The target is a VapC family toxin from a type II toxin-antitoxin system of Candidatus Methanoperedenaceae. The site is a largely helical surface that mixes aromatic and aliphatic side chains with polar and acidic ones.

Target sequence: MTESKKPGSKIILDTCVLLEYFLNSKKADEVEKLLNKIVSGELEGHISSSTITEITTIFIRENAENKIPEVLDFLKNSFLIIDTTPEIAFLAGTIKAKYQTREKGLSHVDAVICASAILFDCTIVTYDSEFDRVSEVIIKRPQNIK

The starting design is a 65-residue minibinder: NKEAIRELADILQEETKKILEAALKKVLESIDDDDDEEKEAVTSAYREAMILLMTGVAALRKRAQ

The two are predicted to dock like this:
């Protein structure tokens, strides 16, 4: 009999969290602790396929294309990757429209992450405060994951 | 068998990670506080090794599922 995951153990990472690690920022140590929990199976980690797009773009622009196979191998082994299906795309559009104001709006990728989180019952892990406005999702910062 | 593979993943994650962390700490302590370039190079090498370790552990756990 397969045991159920604990509540809150399914997470989806915003791209910014992974960038803090890959670019070795001062937040990299706290992200590493989170990544080890994902790799150990303590947390079920998800990313959007759009996150791969964003990371690939940055690595090529920074003339680090040669590191992409290693990073992709890490992501494919450590995370469950969520594709943007028509169902996710429709929900993302609904969320984007609901929280769009004249002065503020969710990016396309942020809306896709929110939709993915709702449909896969994931907590969103991010440093970006824009997600805090979205009442349908649960948000945590990397340092607050237990 | 799958339980042996899970045990290997656990051992690699626990013991090898500790070795990498200890090595980084020891080398950083030997570097002048002002030499940010050398500290960054050593930390970058540590990150690359940690990525490879985590990838291997994750791959082993997948095979054990």
């Amino acid at each position: 009999m397969t045991e159920s995951k604990k509540p809150g153990s399914k997470i989806i990472l915003d791209t910014c969290v992974l960038l803090e690690y890959f670019l070795n920022s001062k937040k990299a140590d706290e992200v590493e602790k989170l990544l080890n929990k994902i790799v150990s199976g303590e947390l079920e980690g998800h990313i959007s396929s759009s996150t791969i797009t964003e990371i690939t773009t940055i690595f090529i622009r920074e003339n680090a294309e040669n590191k992409i196979p290693e990073v992709l191998d890490f992501l494919k082994n450590s995370f469950l990757i969520i594709d943007t299906t028509p169902e996710i795309a429709f929900l993302a559009g609904t969320i984007k429209a609901k929280y769009q104001t004249r002065e503020k709006g969710l990016s396309h990728v942020d809306a896709v992450i929110c939709a993915s989180a709702i449909l896969f019952d994931c907590t969103i892990v991010t440093y970006d405060s824009e997600f805090d406005r979205v009442s349908e999702v649960i948000i945590k910062r990397p340092q607050n994951i237990k | 068998n799958k339980e042996a593979i899970r045990e290997l993943a656990d051992i690699l994650q626990e013991e090898t990670k500790k070795i990498l962390e200890a090595a980084l700490k020891k080398v950083l302590e030997s570097i002048d506080d002002d030499d940010d370039e050398e500290k960054e190079a050593v930390t970058s090498a540590y990150r690359e090794a940690m990525i490879l370790l985590m990838t291997g552990v994750a791959a082993l756990r997948k095979r054990a599922q």

The binder's second helix makes most of the contacts, with a few from the first. Each candidate mutates the current lead, initially the starting design. All structures and binding effects here are inferred by computation, not observed in experiments.

## Candidate 1: positions 13 and 46

Due to Gln13→Tyr and Tyr46→Val, the predicted interaction is undermined. On the first helix, Tyr13 hydrogen-bonds to target Asn36 but gives up glutamine's contact with target Ser40. On the second, valine cannot replace Tyr46's hydrogen bond and packing with target Glu32. Binder Lys17 also loses touch with target Asn36. Either mutation could be responsible, and neither is kept.

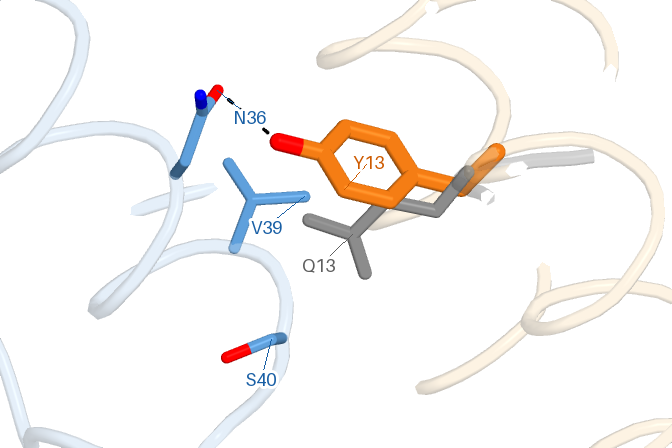
Gln13→Tyr beside target Asn36, Val39 and Ser40, with the old side chain gray, the new one orange and target residues blue. The close-ups each come from a single predicted structure, whose polar contacts are dashed; the text goes by what most predictions agree on, which may be fewer bonds.

## Candidate 2: positions 47 and 59

With Arg47→Ala and Ala59→Leu, predicted binding worsens sharply, and no reliable complex emerges. Arg47 forms salt bridges with target Asp29 and Glu32, hydrogen-bonds to Asn24 and lies against Tyr21 and Ala28. A methyl group cannot sustain that network. Ala59 only grazes target Asn77, so the lost arginine is the likelier cause.

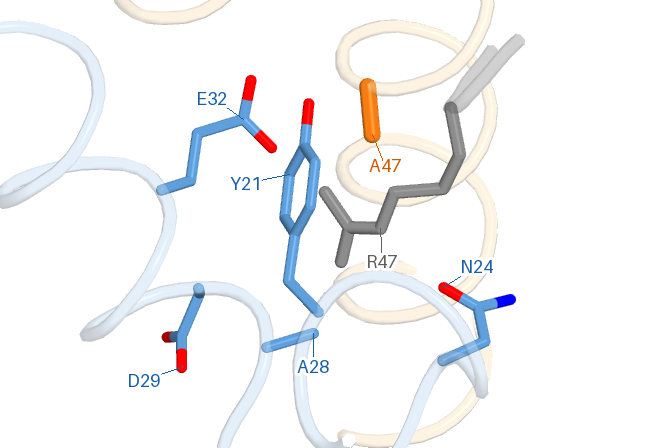
Arg47→Ala with target Tyr21, Asn24, Ala28, Asp29 and Glu32.

## Candidate 3: positions 13 and 58

Judged against the current lead, Gln13→Tyr with Ala58→His confers greatly diminished predicted binding. The model cannot place this binder with confidence. Ala58 sits against target Asn77 and Ser78, where a ring may not fit, although the accompanying change beside target Asn36 may also contribute.

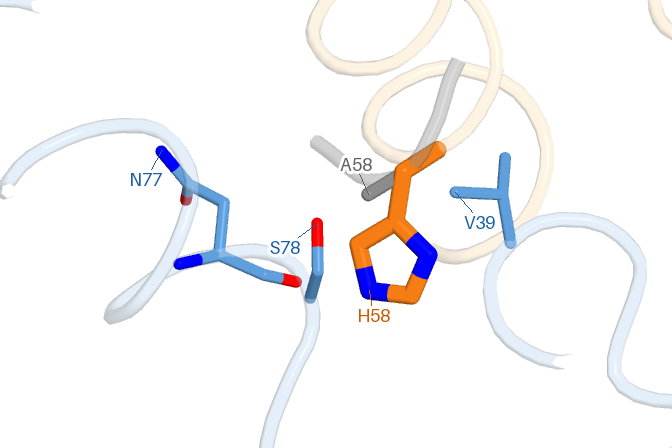
Ala58→His with target Val39, Asn77 and Ser78.

## Candidate 4: positions 13 and 58

Introducing Gln13→Ile and Ala58→Leu is expected to lower binding steeply, leaving the pose uncertain. Isoleucine's side chain cannot make glutamine's hydrogen bond to the backbone of target Asn36, while leucine adds bulk against target Asn77 and Ser78. Both are plausible costs.

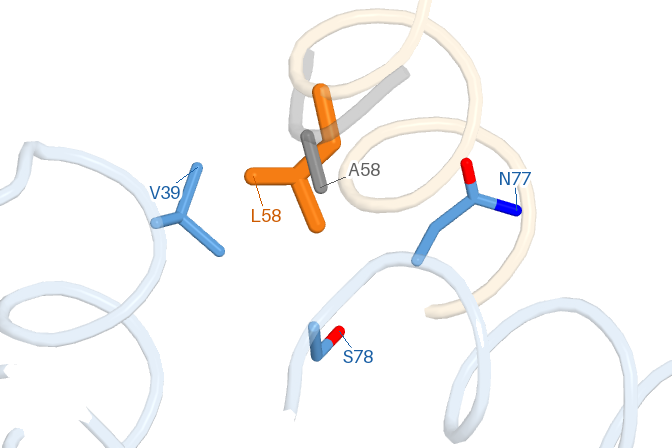
Ala58→Leu with target Val39, Asn77 and Ser78.

## Candidate 5: position 47

Due to Arg47→Gln, the modelled interaction is severely undermined, with no dependable binding arrangement. This single mutation shows how much the design relies on Arg47. Glutamine can form hydrogen bonds, but it is shorter and neutral, so it cannot make salt bridges with target Asp29 and Glu32.

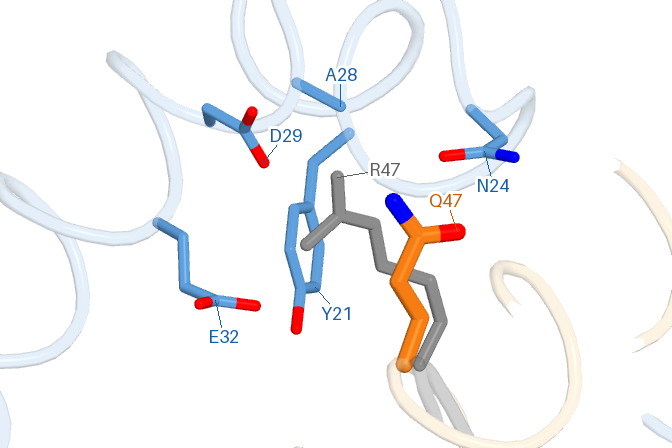
Arg47→Gln, overlaid on the lead's pose, with target Tyr21, Asn24, Ala28, Asp29 and Glu32.

## Candidate 6: positions 13 and 51

For Gln13→Asn and Ile51→Gln, the forecast is much worse binding and no settled pose. Ile51 nestles against target Tyr21, Phe22 and Phe74, an aromatic patch that would poorly satisfy a polar amide. Asparagine also shortens the reach from position 13 toward target Asn36, and the two effects cannot be separated.

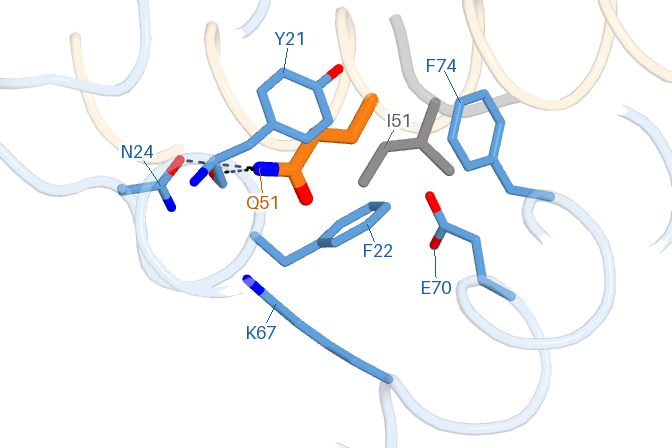
Ile51→Gln with target Tyr21, Phe22, Asn24, Lys67, Glu70 and Phe74.

## Candidate 7: positions 54 and 61

Against the current lead, Met54→Arg with Arg61→Ile confers far weaker predicted binding, without a credible complex. Met54 lies among target Tyr21, Leu35, Val39 and Phe74, a hydrophobic setting where burying a charge is probably costly. Isoleucine meanwhile replaces an arginine that hydrogen-bonds to the backbone of target Val39.

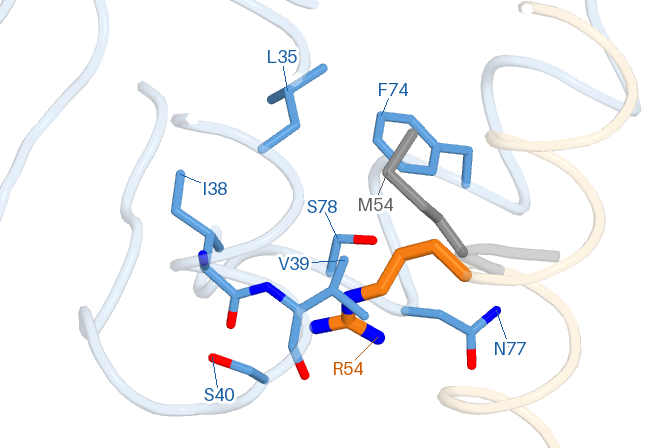
Met54→Arg, overlaid on the lead's pose, with target Leu35, Ile38, Val39, Ser40, Phe74, Asn77 and Ser78.

## Candidate 8: positions 51 and 59

Introducing Ile51→Leu and Ala59→Lys raises predicted binding. Leu51 stays against target Phe22 and Phe74, though it no longer touches Tyr21. Where alanine barely reached target Asn77, Lys59 rests on it and forms a salt bridge with target Asp73. Binder Lys62 gains a hydrogen bond to that same asparagine, while binder Thr55 loses contact with it.

The new charge pair is an appealing explanation, but the gain belongs to the two mutations together. Both enter the current lead.

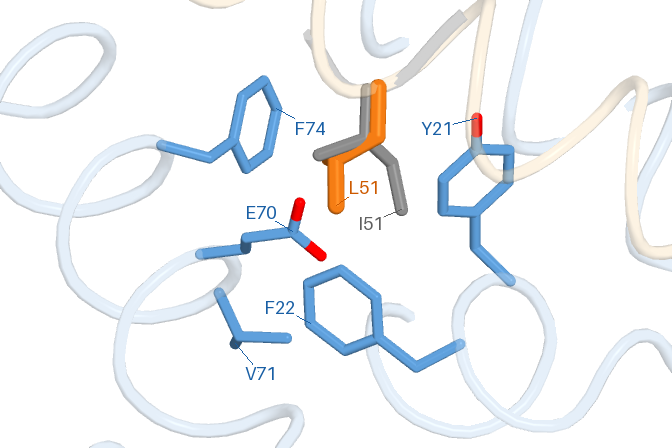
Ile51→Leu with target Tyr21, Phe22, Glu70, Val71 and Phe74.

## Candidate 9: positions 55 and 62

Due to Thr55→Asp and Lys62→His, the computed interaction is badly undermined and the pose becomes unreliable. Thr55 touches target Asp73 and Phe74, so aspartate would put a negative charge beside an acid and a hydrophobic ring. Histidine may also be too short to keep Lys62's hydrogen bonds to target Asn77 and the Lys76 backbone.

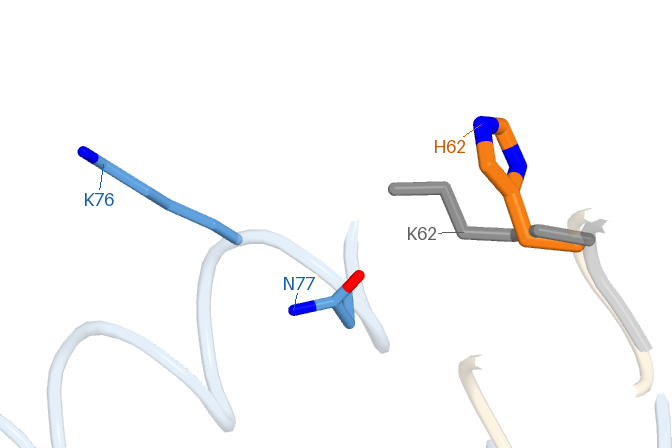
Lys62→His, overlaid on the lead's pose, with target Lys76 and Asn77.

## Candidate 10: position 61

With Arg61→Thr, predicted binding holds about level. Threonine keeps the hydrogen bond to the backbone of target Val39 but loses the packing on Ser40. Elsewhere, binder Gln13 trades its contact with target Ser40 for another hydrogen bond to Asn36, and binder Ala58 meets target Val39. Arginine's length and charge seem dispensable here, but with no clear gain the lead retains it.

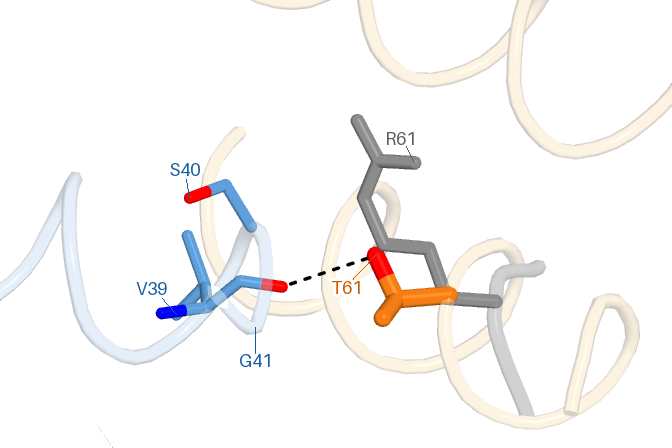
Arg61→Thr with target Val39, Ser40 and Gly41.

## Candidate 11: positions 54 and 58

Compared with the current lead, Met54→Ser with Ala58→Tyr greatly diminishes predicted binding, and no convincing pose is found. Serine is too small and polar to replace methionine against target Tyr21, Leu35 and Phe74. One helical turn away, tyrosine brings a large ring up to target Asn77 and Ser78. The pair may leave one spot hollow and the next crowded.

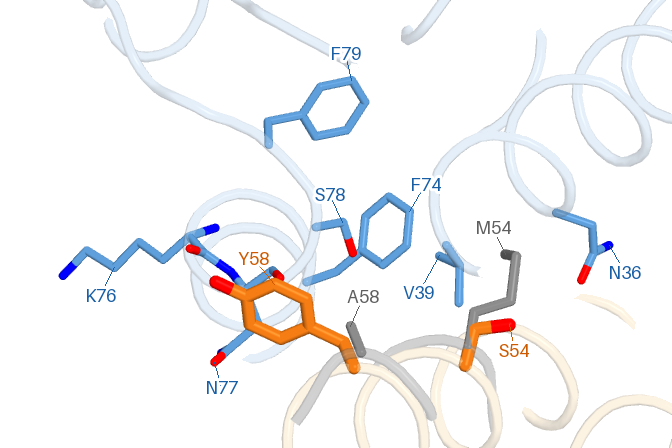
Ala58→Tyr and Met54→Ser, overlaid on the lead's pose, with target Asn36, Val39, Phe74, Lys76, Asn77, Ser78 and Phe79.

## Candidate 12: position 51

Introducing Leu51→Lys is predicted to lower binding drastically, leaving no trustworthy complex. Leucine covers target Phe22 and Phe74, and lysine would probably have to shed water from its charged tip to take that place. Together with the earlier glutamine variant, this suggests that position 51 needs a hydrophobic side chain.

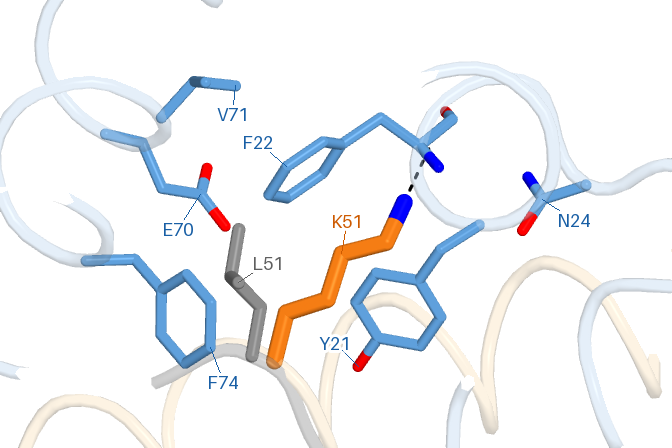
Leu51→Lys with target Tyr21, Phe22, Asn24, Glu70, Val71 and Phe74.

## Candidate 13: position 58

Due to Ala58→Val, the predicted interaction is weakened. Valine keeps alanine's contacts with target Asn77 and Ser78 and adds Val39. Other contacts shift: binder Leu51 reaches target Val71, for example, while binder Met54 loses target Asn36 and binder Arg61 loses target Ser40.

Extra contacts need not mean a better fit. Even this modest enlargement may nudge the helix out of place, and valine is also less favorable in helices than alanine.

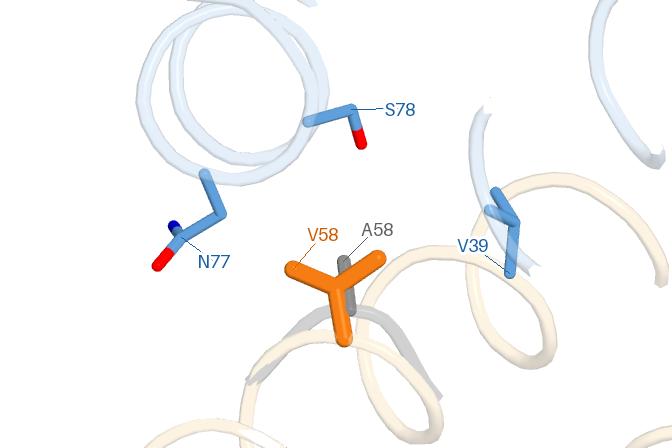
Ala58→Val with target Val39, Asn77 and Ser78.

## Candidate 14: positions 47 and 52

For Arg47→Tyr and Leu52→Pro, modelled binding worsens greatly, with no well-defined pose. Tyrosine has no positive charge to offer target Asp29 and Glu32. Leu52 only brushes target Glu70, but proline lacks the backbone hydrogen a helix needs and could distort the main binding helix.

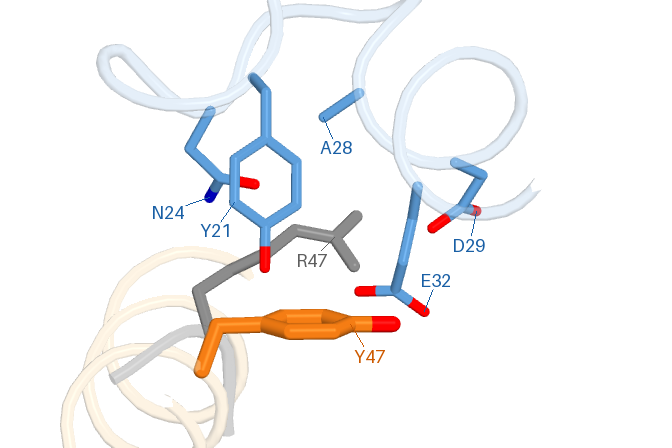
Arg47→Tyr, overlaid on the lead's pose, with target Tyr21, Asn24, Ala28, Asp29 and Glu32.

## Candidate 15: position 52

Judged against the current lead, Leu52→Lys confers improved predicted binding. Leucine's glancing contact with target Glu70 becomes a salt bridge, and binder Gln13 gains a hydrogen bond to target Asn36. The new charge pair probably explains the benefit. Lysine suits this position facing an acid, whereas one residue earlier it faced aromatic rings. Lys52 joins the lead.

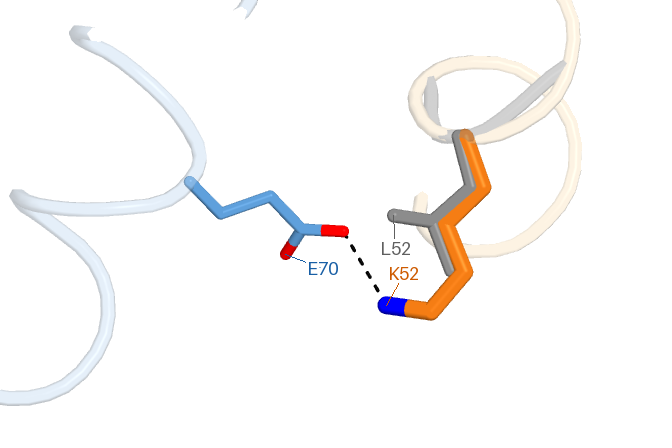
Leu52→Lys with target Glu70.

## Candidate 16: position 13

Introducing Gln13→His raises computed binding. Histidine gives up the hydrogen bond to the backbone of target Asn36 but keeps the other bond to that residue, and it now packs against Asn36 and Val39 as well as Ser40. Binder Arg61 shifts its backbone hydrogen bond from target Val39 to Ser40. A compact polar ring appears to combine hydrogen bonding with broader packing, and His13 is carried forward.

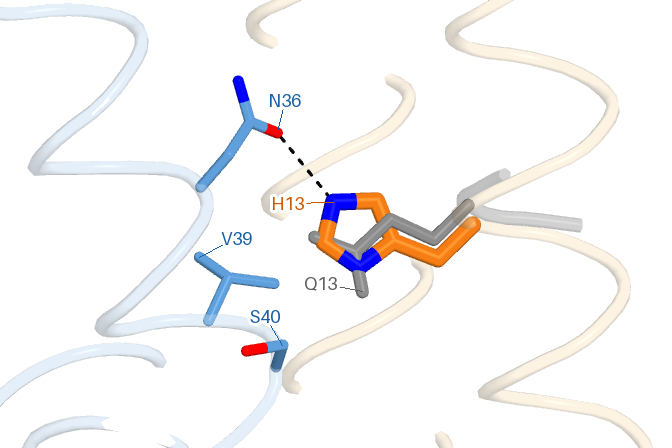
Gln13→His with target Asn36, Val39 and Ser40.

## Candidate 17: positions 48 and 58

Due to Glu48→Asp and Ala58→Arg, the predicted interaction is strongly undermined. Position 48 barely meets target Glu70 with either acid. Arg58 keeps alanine's packing, adds target Val39 and hydrogen-bonds to the backbones of target Val39 and Asn77. These contacts do not explain the loss, though crowding at position 58 would agree with the valine result.

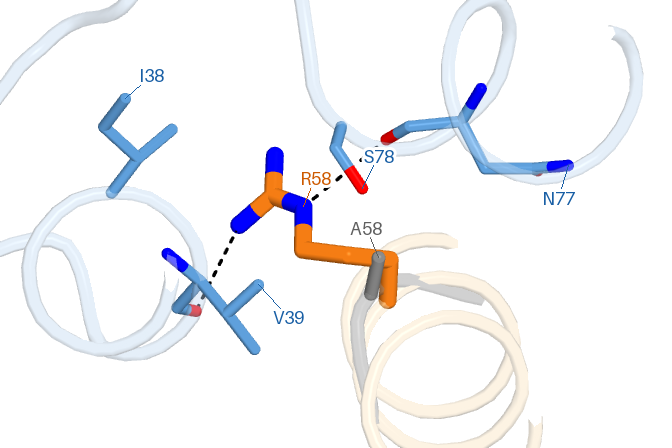
Ala58→Arg with target Ile38, Val39, Asn77 and Ser78.

## Candidate 18: positions 47 and 54

With Arg47→Lys and Met54→Pro, predicted binding falls steeply and the binder's placement is uncertain. Lysine keeps the charge but lacks arginine's branched tip for engaging target Asn24, Asp29 and Glu32 at once. Proline removes methionine's hydrophobic reach and may kink the helix, so this pair cannot show whether lysine alone would be tolerated.

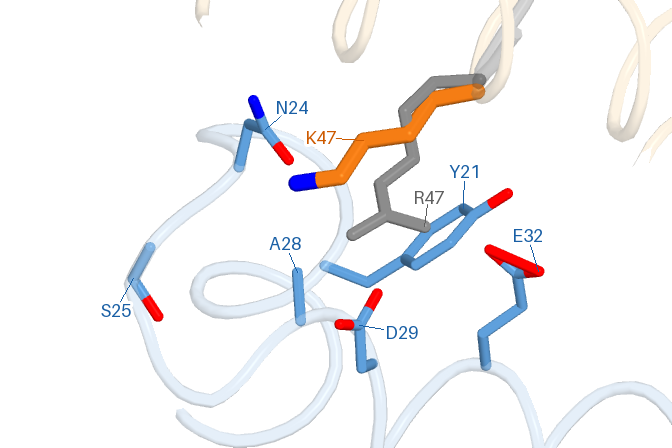
Arg47→Lys, overlaid on the lead's pose, with target Tyr21, Asn24, Ser25, Ala28, Asp29 and Glu32.

## Candidate 19: positions 13 and 17

Against the current lead, His13→Tyr with Lys17→Arg confers much poorer predicted binding. Tyrosine keeps the hydrogen bond to target Asn36 and the packing on Asn36 and Val39, but loses Ser40. Arg17 only skims target Asn36, which lysine rested against, and binder Met54 loses that contact too. These modest changes do not fully account for so large a drop.

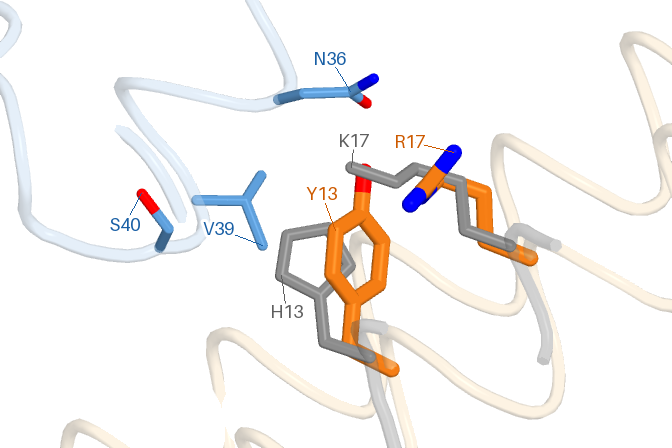
His13→Tyr and Lys17→Arg with target Asn36, Val39 and Ser40.

## What the predictions favor

The best design is candidate 16, which carries Gln13→His, Ile51→Leu, Leu52→Lys and Ala59→Lys. It has a confidently modelled interface and is predicted to bind far better than the starting design.

Final sequence: NKEAIRELADILHEETKKILEAALKKVLESIDDDDDEEKEAVTSAYREAMLKLMTGVAKLRKRAQ

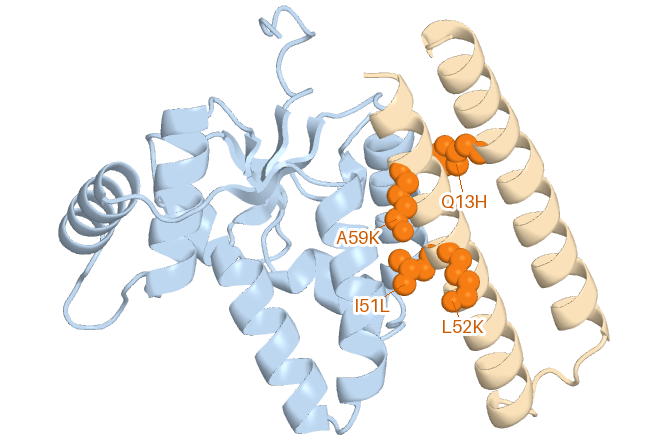
The final complex, with the target pale blue, the binder pale orange and side chains that differ from the start as orange spheres.

At the center, the predictions favor hydrophobic side chains: leucine or isoleucine at binder position 51 against target Phe22 and Phe74, and methionine at 54 against target Tyr21, Leu35, Val39 and Phe74. Methionine was only replaced alongside other mutations, so its role is less firmly established. Position 58 does best as alanine, since every candidate with something larger there fares worse.

Around this center, they favor positive charges facing the target's acids: binder Arg47 at Asp29 and Glu32, Lys52 at Glu70, and Lys59, which arrived with Leu51, at Asp73. Binder His13 supplies a hydrogen bond and packing at target Asn36. Binder Tyr46 and Lys62 hydrogen-bond to target Glu32 and Asn77 respectively and seem worth keeping, while position 61 accepts either arginine or threonine.

The predictions argue against removing Arg47, putting polar or charged groups at 51 or 54, and enlarging 58. More tentatively, they also discourage an acid facing target Asp73 and proline within the binding helix.